# A nanobody against the helical face of a Nostocales toxin

A phenylalanine sits on one of the helices that form this binding site, with acidic residues to one side and a stretch of aliphatic side chains to the other. The target is a toxin from the cyanobacterial order Nostocales, possibly a single domain of it, and the binder is a nanobody. Every structure and binding outcome here is a prediction, with no affinity measurement behind it.

Target sequence: MSRRCELTELADQDIFEVSVYVAQNLGVAAAQRFIDTINEKFQLLANSPGLGRSRLDLAPELRSFPVGKYIIFYRPISEGILVVRVLHGARDITSIFEAEQDS

Starting nanobody: QVQLVETGGGLVQAGGSLRLSCATSGFINRYAILGWYRQAPGKERELVASIFSGAITDYADSVKGRFTISRDNAKNTISLEMNSLKPDDTAVYYCNIKQLSLGRTDNWGQGTQVTVSS

Structure prediction before any mutation:
């Protein structure tokens, strides 16, 4: 039936912060379109986990998939994906993934 | 699984006011975009007002300055205060929730009729 798409706590917070940023700067309708778009990409990746680029440089089994100015970072799981982060492409990605080890 | 029930519609004279309320049940996460839409006979459904994160609002140009959307998280309601009503505001008004979730992102109420007489 549906493939699984799960979010880490950090990914959940990332999506919330992006949604607020988009709503404040581009309007609520733009945030609504962002939410619709990210859901579509989550479903796409859950059905085809290998679509993203391998990011072994950042973490084991990690993959990335761009959506506009943002990048979905995820790992394949047995029946879908686990979304690890959703980050703006201009951010210092390496430093962000190093900081996750402090939790 | 979110259910929406609109109340507060009715017949009002032009220049009058109404307050619509939408009771929500079920889980609504903080990503929800809540809105009021309307559909007049022979027209497509249009956005009237939306609210995100309890404070970020957007309004159709035709209602700016006259309508106010608000959310009461404690009561799980969203409201549309409608002032200076015009006959062109006559429509069925629908409450809507769009959430970040796989498979289903929209929930709609059954609507409440607002009729503005001249």
């Amino acid at each position: 039936m549906s493939r699984r798409c799960e979010l880490t706590e950090l990914a959940d917070q990332d999506i919330f912060e992006v949604s607020v940023y988009v709503a404040q700067n581009l309007g609520v309708a733009a945030a609504q379109r962002f939410i619709d778009t990210i859901n579509e990409k989550f479903q796409l990746l859950a059905n085809s986990p290998g679509l993203g680029r391998s990011r072994l440089d950042l973490a084991p089994e990690l993959r990335s998939f761009p959506v506009g100015k943002y990048i979905i970072f995820y790992r394949p799981i047995s029946e879908g994906i686990l979304v690890v982060r959703v980050l703006h492409g201009a951010r210092d990605i390496t430093s962000i993934f190093e900081a996750e080890q402090d939790s | 699984q979110v259910q929406l029930v609109e109340t507060g519609g009715g017949l009002v004279q032009a220049g009058g006011s109404l307050r619509l309320s939408c009771a929500t049940s079920g889980f609504i996460n903080r990503y929800a975009i809540l809105g009021w839409y309307r559909q007049a006979p022979g027209k497509e459904r249009e956005l009237v007002a939306s609210i995100f994160s309890g404070a970020i609002t957007d309004y159709a140009d035709s209602v700016k300055g006259r309508f106010t959307i608000s959310r009461d998280n404690a009561k799980n309601t969203i409201s549309l205060e409608m002032n200076s009503l015009k006959p062109d505001d006559t429509a069925v008004y629908y409450c809507n929730i769009k959430q970040l979730s796989l498979g289903r992102t929209d929930n709609w109420g059954q609507g409440t009729q607002v009729t503005v007489s001249s």

Residues are numbered sequentially along each chain, not by an antibody scheme. At the start, the binder's CDR1 loop lay against the target's phenylalanine, Phe16. CDR2 covered target Val20, Ala23 and Val28, and CDR3 reached target Ile35. Each candidate was made by mutating the incumbent, the best nanobody so far, and was compared with it.

## CDR3 and the edges of the site

The first candidate carried Lys98→Tyr/Leu102→Arg/Arg104→Ile/Asp106→Glu, all in CDR3, and came out ahead in the prediction, becoming the incumbent. Lys98 had only grazed target Gln32, whereas Tyr98 lay along Gln32, Ile35 and Asp36 and hydrogen-bonded to Asp36. Ile104 added contact with target Asn39. Arg102 traded leucine's contacts with target Cys5 and Phe42 for a light touch on Glu6, and position 106 stayed clear of the target. The gain belongs to the set as a whole.

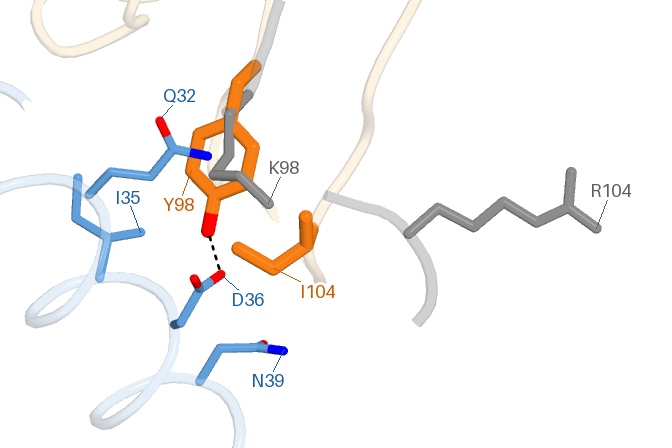
Lys98→Tyr and Arg104→Ile beside target Gln32, Ile35, Asp36 and Asn39, with old side chains in gray, new ones in orange and target residues in blue. Throughout, dashed lines are the polar contacts of just the one model drawn; the description keeps to bonds found in a majority of the models.

With Thr57→Ser in CDR2, predicted binding was essentially unchanged, and threonine stayed. Both side chains merely brushed target Val28, so the missing methyl group probably had little to do.

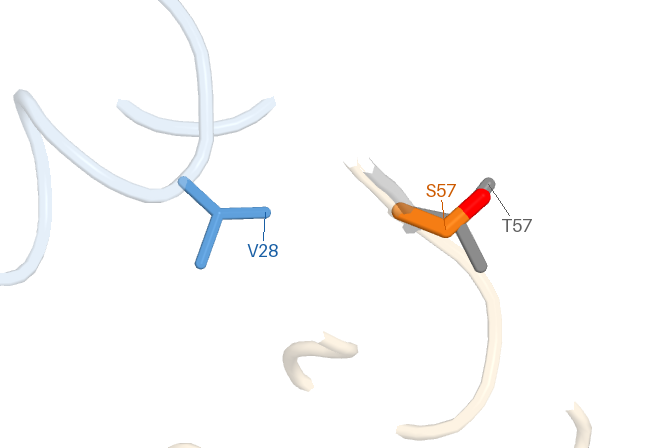
Thr57→Ser near target Val28.

Tyr98→Leu was computed to be strongly unfavorable and was dropped. The complex could no longer be placed reliably. Leucine is shorter than tyrosine and lacks the hydroxyl that can hydrogen-bond to target Asp36, a plausible reason for the loss.

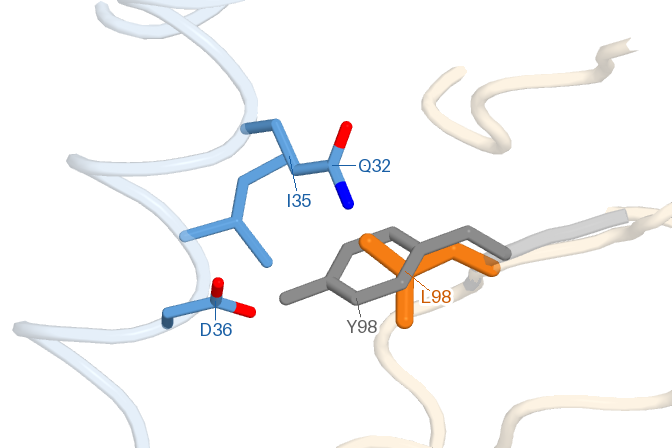
Tyr98→Leu beside target Gln32, Ile35 and Asp36.

Asn29→Ser in CDR1 made no real difference to predicted binding, so the incumbent stood. Neither residue kept up a contact with the target in this setting.

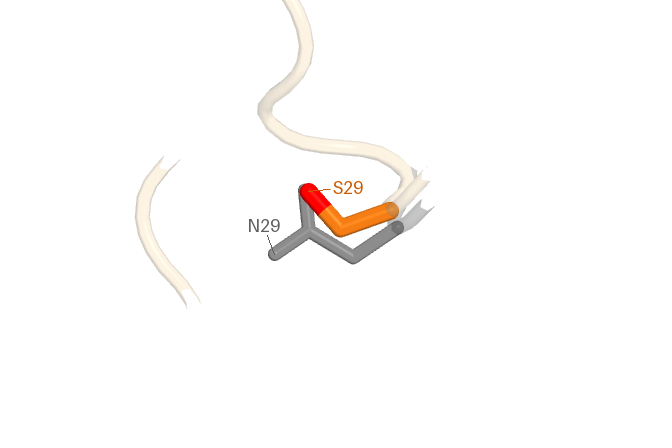
Asn29→Ser, with no target residue close enough to be drawn.

Tyr98→Ile came out far behind in the prediction and was discarded. Again there was no dependable pose. Taken with leucine, this suggests that hydrophobicity alone is not enough beside target Gln32 and Asp36, where reach and a polar tip seem to matter.

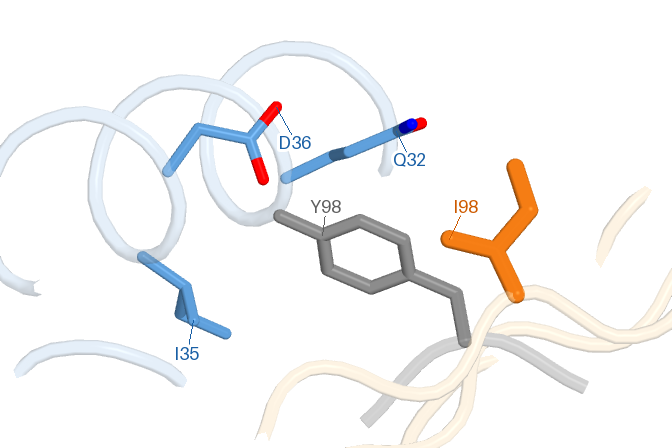
Tyr98→Ile beside target Gln32, Ile35 and Asp36.

Leu100→Gln in CDR3 improved predicted binding and was kept. Glutamine rested on target Ile35 and Asn39, just as leucine had, so its own contacts don't explain the gain. Elsewhere, binder Arg30 and Tyr31 gained hydrogen bonds to the target backbone and Tyr31 reached Ile35, while binder Ile104 lost touch with Asn39.

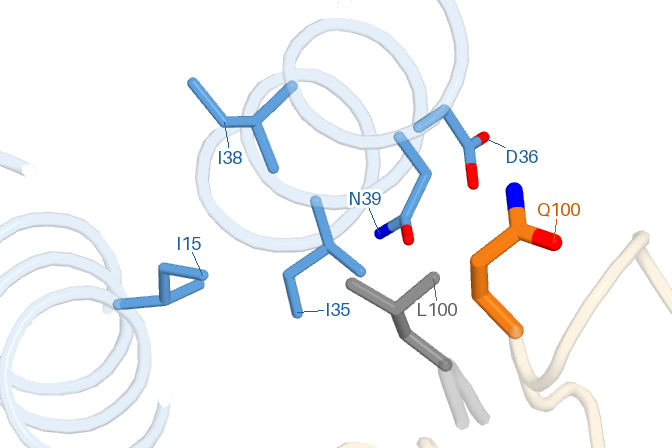
Leu100→Gln among target Ile15, Ile35, Asp36, Ile38 and Asn39.

## CDR1 and the surface around Phe16

For Arg30→His/Ile33→Tyr/Asp58→Ile/Arg102→Asn, the predicted effect was strongly negative, and none was kept. The binder shifted on the target. His30 lacked arginine's salt bridge to target Asp12 and hydrogen bond to Gln13, Ile58 lost the hydrogen bond to the backbone of target Val28, and Asn102 gave up a salt bridge to target Glu6. Tyr33 formed new hydrogen bonds to target Gln32 and Asp36, apparently too little to compensate. No single mutation can be blamed.

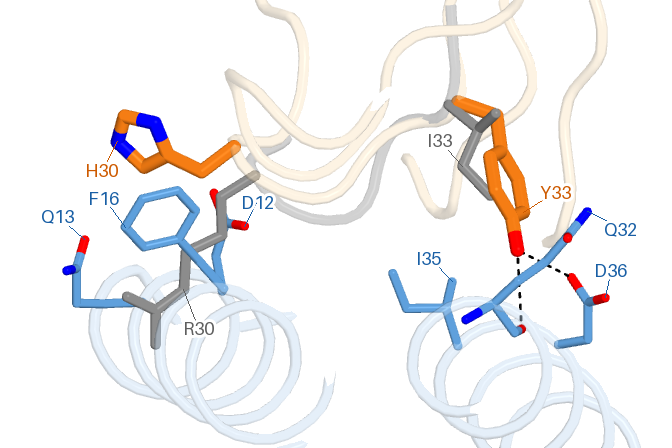
Arg30→His and Ile33→Tyr near target Asp12, Gln13, Phe16, Gln32, Ile35 and Asp36, with the old binder laid onto the new pose.

Tyr31→Ile gave stronger predicted binding and became the incumbent. Tyrosine had hydrogen-bonded to target Asp12 and the backbone of Phe16. Isoleucine gave up those bonds but kept the nonpolar contacts with target Ile15, Phe16 and Ile35, and binder Gln100 gained a hydrogen bond to Asn39. A compact aliphatic group may simply fit this greasy patch better, without the cost of stripping water from a hydroxyl.

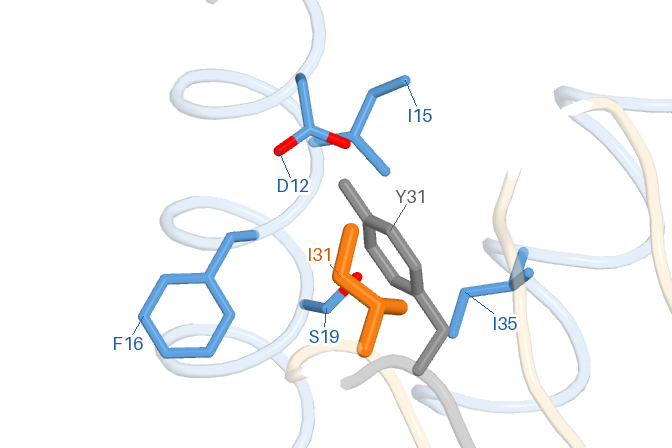
Tyr31→Ile among target Asp12, Ile15, Phe16, Ser19 and Ile35.

Phe52→Leu/Tyr98→Thr/Gly103→Pro sharply reduced predicted binding and was set aside. No trustworthy pose emerged. Phe52 had spanned target Phe16, Ser19, Val20, Ala23 and Val28, while Gly103 had only skimmed Asn39. Replacing Tyr98 had already proved costly alone, so this says little about the other two mutations.

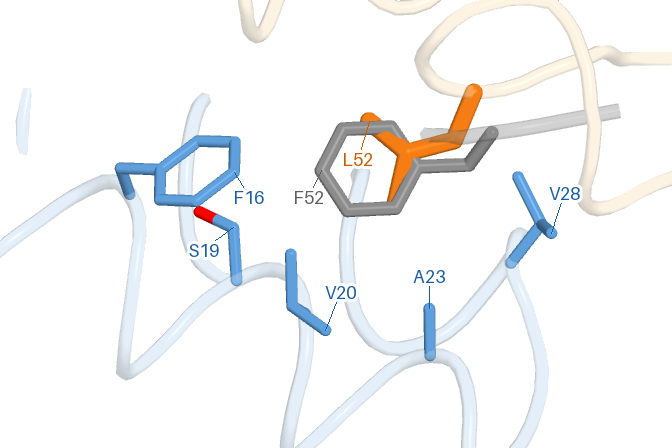
Phe52→Leu beside target Phe16, Ser19, Val20, Ala23 and Val28.

Leu34→Tyr in CDR1 was computed to be about neutral and was not adopted here. Neither side chain made lasting contact with the target.

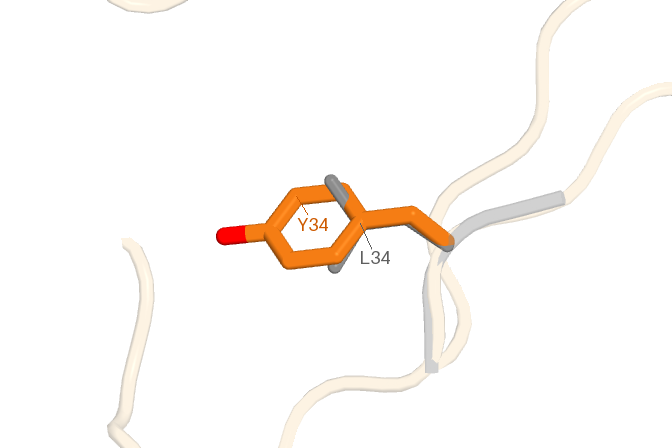
Leu34→Tyr, with no target residue near enough to be drawn.

## The Ile15–Ile35 patch and its neighbors

Leu34→Tyr/Ala55→Val/Gln100→Leu came out ahead in the prediction, and all three were carried forward. Tyr34 and Val55 made no sustained target contact. The restored Leu100 gave up glutamine's hydrogen bond to target Asn39 but lay against Ile15, Ile35 and Asn39. In CDR1, Asn29 gained a hydrogen bond to target Asp12, Arg30 a salt bridge to Glu9, and Ile31 a contact with Asp12.

Glutamine had beaten leucine earlier, when position 31 was tyrosine, so the preference at 100 may depend on its neighbors. Leucine's return was not tested alone, however.

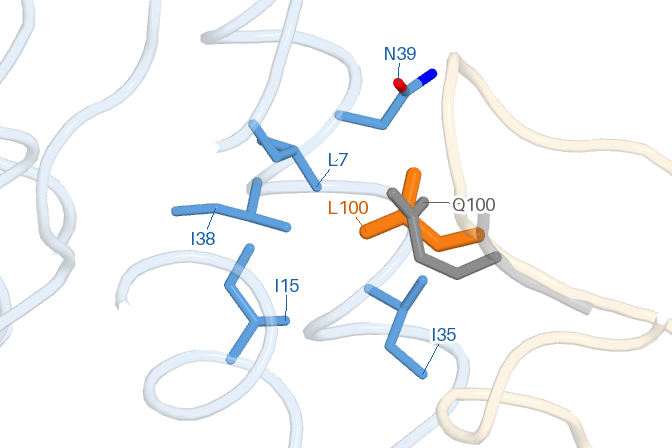
Gln100→Leu among target Leu7, Ile15, Ile35, Ile38 and Asn39.

Ser53→Arg in CDR2 made predicted binding much weaker and was rejected. Serine had sat against target Phe16, and with arginine the complex had no reliable arrangement. A long, charged side chain probably finds neither room nor a partner there.

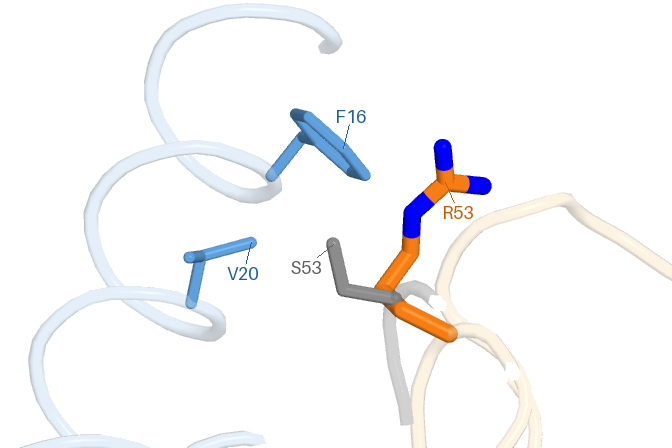
Ser53→Arg beside target Phe16 and Val20.

The predicted effect of Ser101→Gly in CDR3 was strongly negative, so serine remained. Serine had only brushed target Leu7, and glycine brushed Asn39 instead, which hardly explains so large a drop. CDR1 also lost its newly gained contacts with target Glu9 and Asp12. Glycine may have loosened the loop and altered how the binder sat.

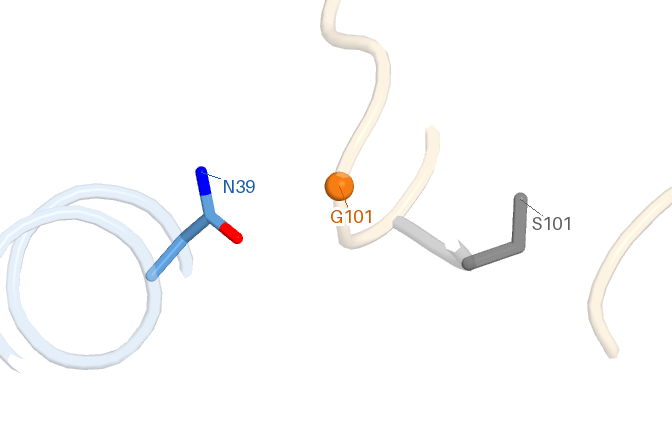
Ser101→Gly near target Asn39, with the old binder laid onto the new pose.

Ile31→Val left predicted binding about where it was, and isoleucine stayed. Valine no longer reached target Asp12 but still met Ile15, Phe16 and Ile35, suggesting that this nonpolar trio is what counts.

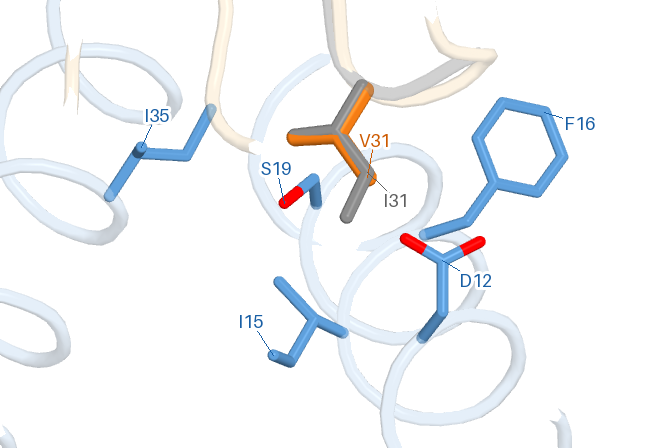
Ile31→Val among target Asp12, Ile15, Phe16, Ser19 and Ile35.

Ser53→Thr/Asp58→Ile/Leu100→Ile/Ser101→Asn was computed to be highly unfavorable and went no further. The pose became too uncertain to read. Branching near the backbone might crowd position 53 against target Phe16 or position 100 against Ile35, and isoleucine cannot supply Asp58's side-chain hydrogen bonding. These possibilities can't be separated.

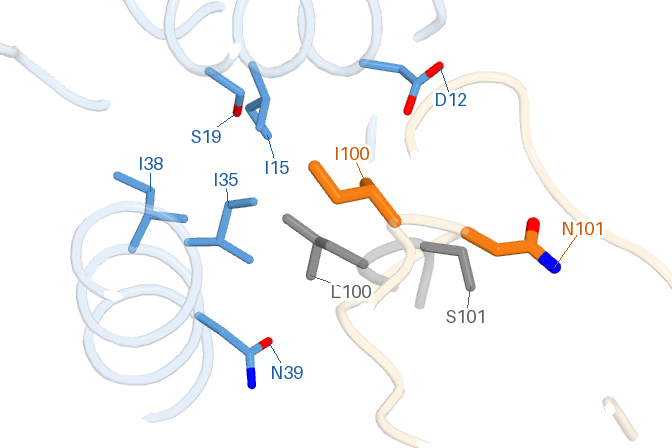
Leu100→Ile and Ser101→Asn near target Asp12, Ile15, Ser19, Ile35, Ile38 and Asn39.

## CDR1 and the acidic rim

Ile31→Phe/Ile33→Leu/Leu100→Phe fell far behind in the prediction, leaving the incumbent in place. Phe100 extended its reach to target Leu7 and Phe42, and Leu33 kept isoleucine's contacts with target Val28 and Gln32. But Phe31 lost target Asp12 and Ile35, and binder Asn29 and Arg30 lost their bonds to Asp12 and Glu9, respectively. Two rings on one patch may have displaced CDR1, though no mutation was isolated.

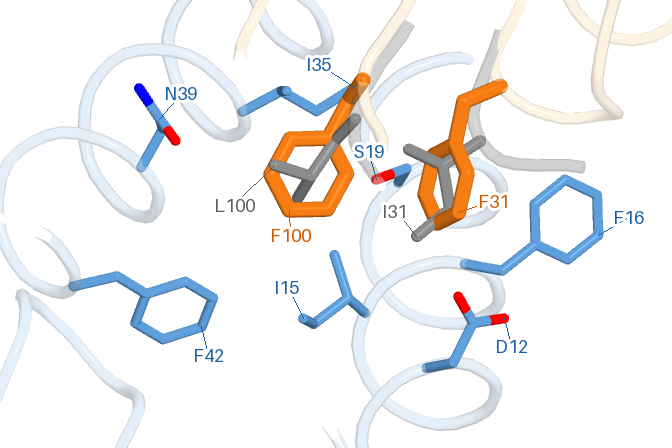
Leu100→Phe and Ile31→Phe among target Asp12, Ile15, Phe16, Ser19, Ile35, Asn39 and Phe42.

With Arg30→Tyr, predicted binding was reduced, and arginine was retained. Tyrosine still lay against target Asp12 and Phe16 but could not replace the salt bridges to Glu9 and Asp12. Binder Asn29 and Ile31 also lost hold of Asp12. This acidic edge appears to want a positive charge.

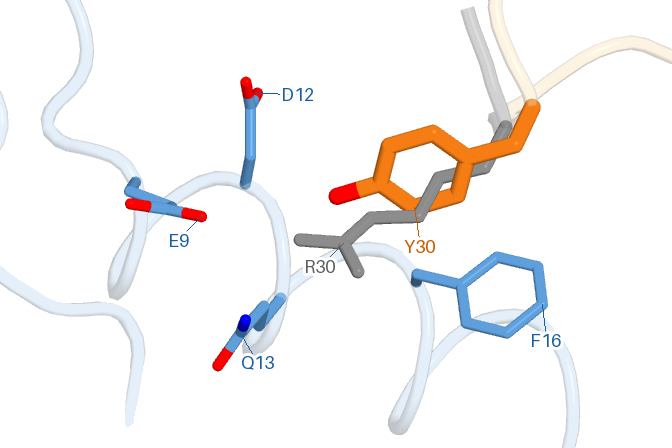
Arg30→Tyr beside target Glu9, Asp12, Gln13 and Phe16.

## The whole interface

The best design was the incumbent established by Leu34→Tyr/Ala55→Val/Gln100→Leu. Its predicted binding was far stronger than the starting nanobody's, and its interface was modelled with confidence. It differed from the start by Tyr31→Ile/Leu34→Tyr/Ala55→Val/Lys98→Tyr/Leu102→Arg/Arg104→Ile/Asp106→Glu.

Final nanobody: QVQLVETGGGLVQAGGSLRLSCATSGFINRIAIYGWYRQAPGKERELVASIFSGVITDYADSVKGRFTISRDNAKNTISLEMNSLKPDDTAVYYCNIYQLSRGITENWGQGTQVTVSS

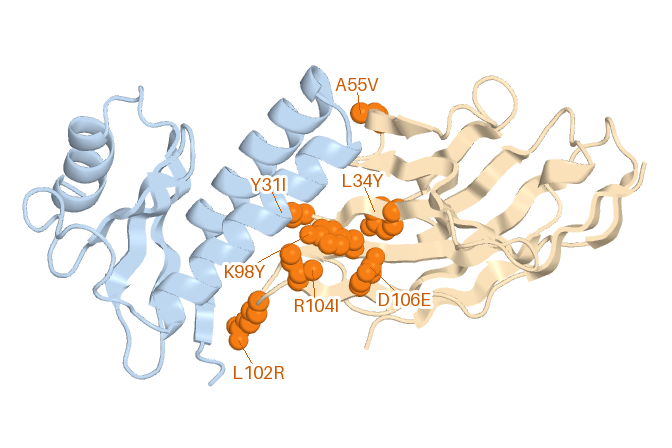
The final complex, with the target in pale blue, the binder in pale orange and side chains that differ from the start as orange spheres.

The predictions favor a compact nonpolar center with polar anchors around it. Binder position 31 suits isoleucine or valine against target Ile15, Phe16 and Ile35, with leucine beside it at 100, although glutamine did better there alongside Tyr31. The clearest anchors are tyrosine at 98, hydrogen-bonding to target Asp36, and arginine at 30, pairing with target Glu9 and Asp12. Serine is favored at 53 and 101.

Other binder residues complete the modelled interface but were never tested singly: Phe52 and Ile56 over target Val20 and Ala23, Ile33 and Asp58 at target Val28, Arg102 at target Glu6, and Ile104 on target Ile35 and Asn39.

The predictions argue against aliphatic replacements at 98, losing the charge at 30, arginine at 53, glycine at 101 and, more tentatively, aromatic rings at both 31 and 100.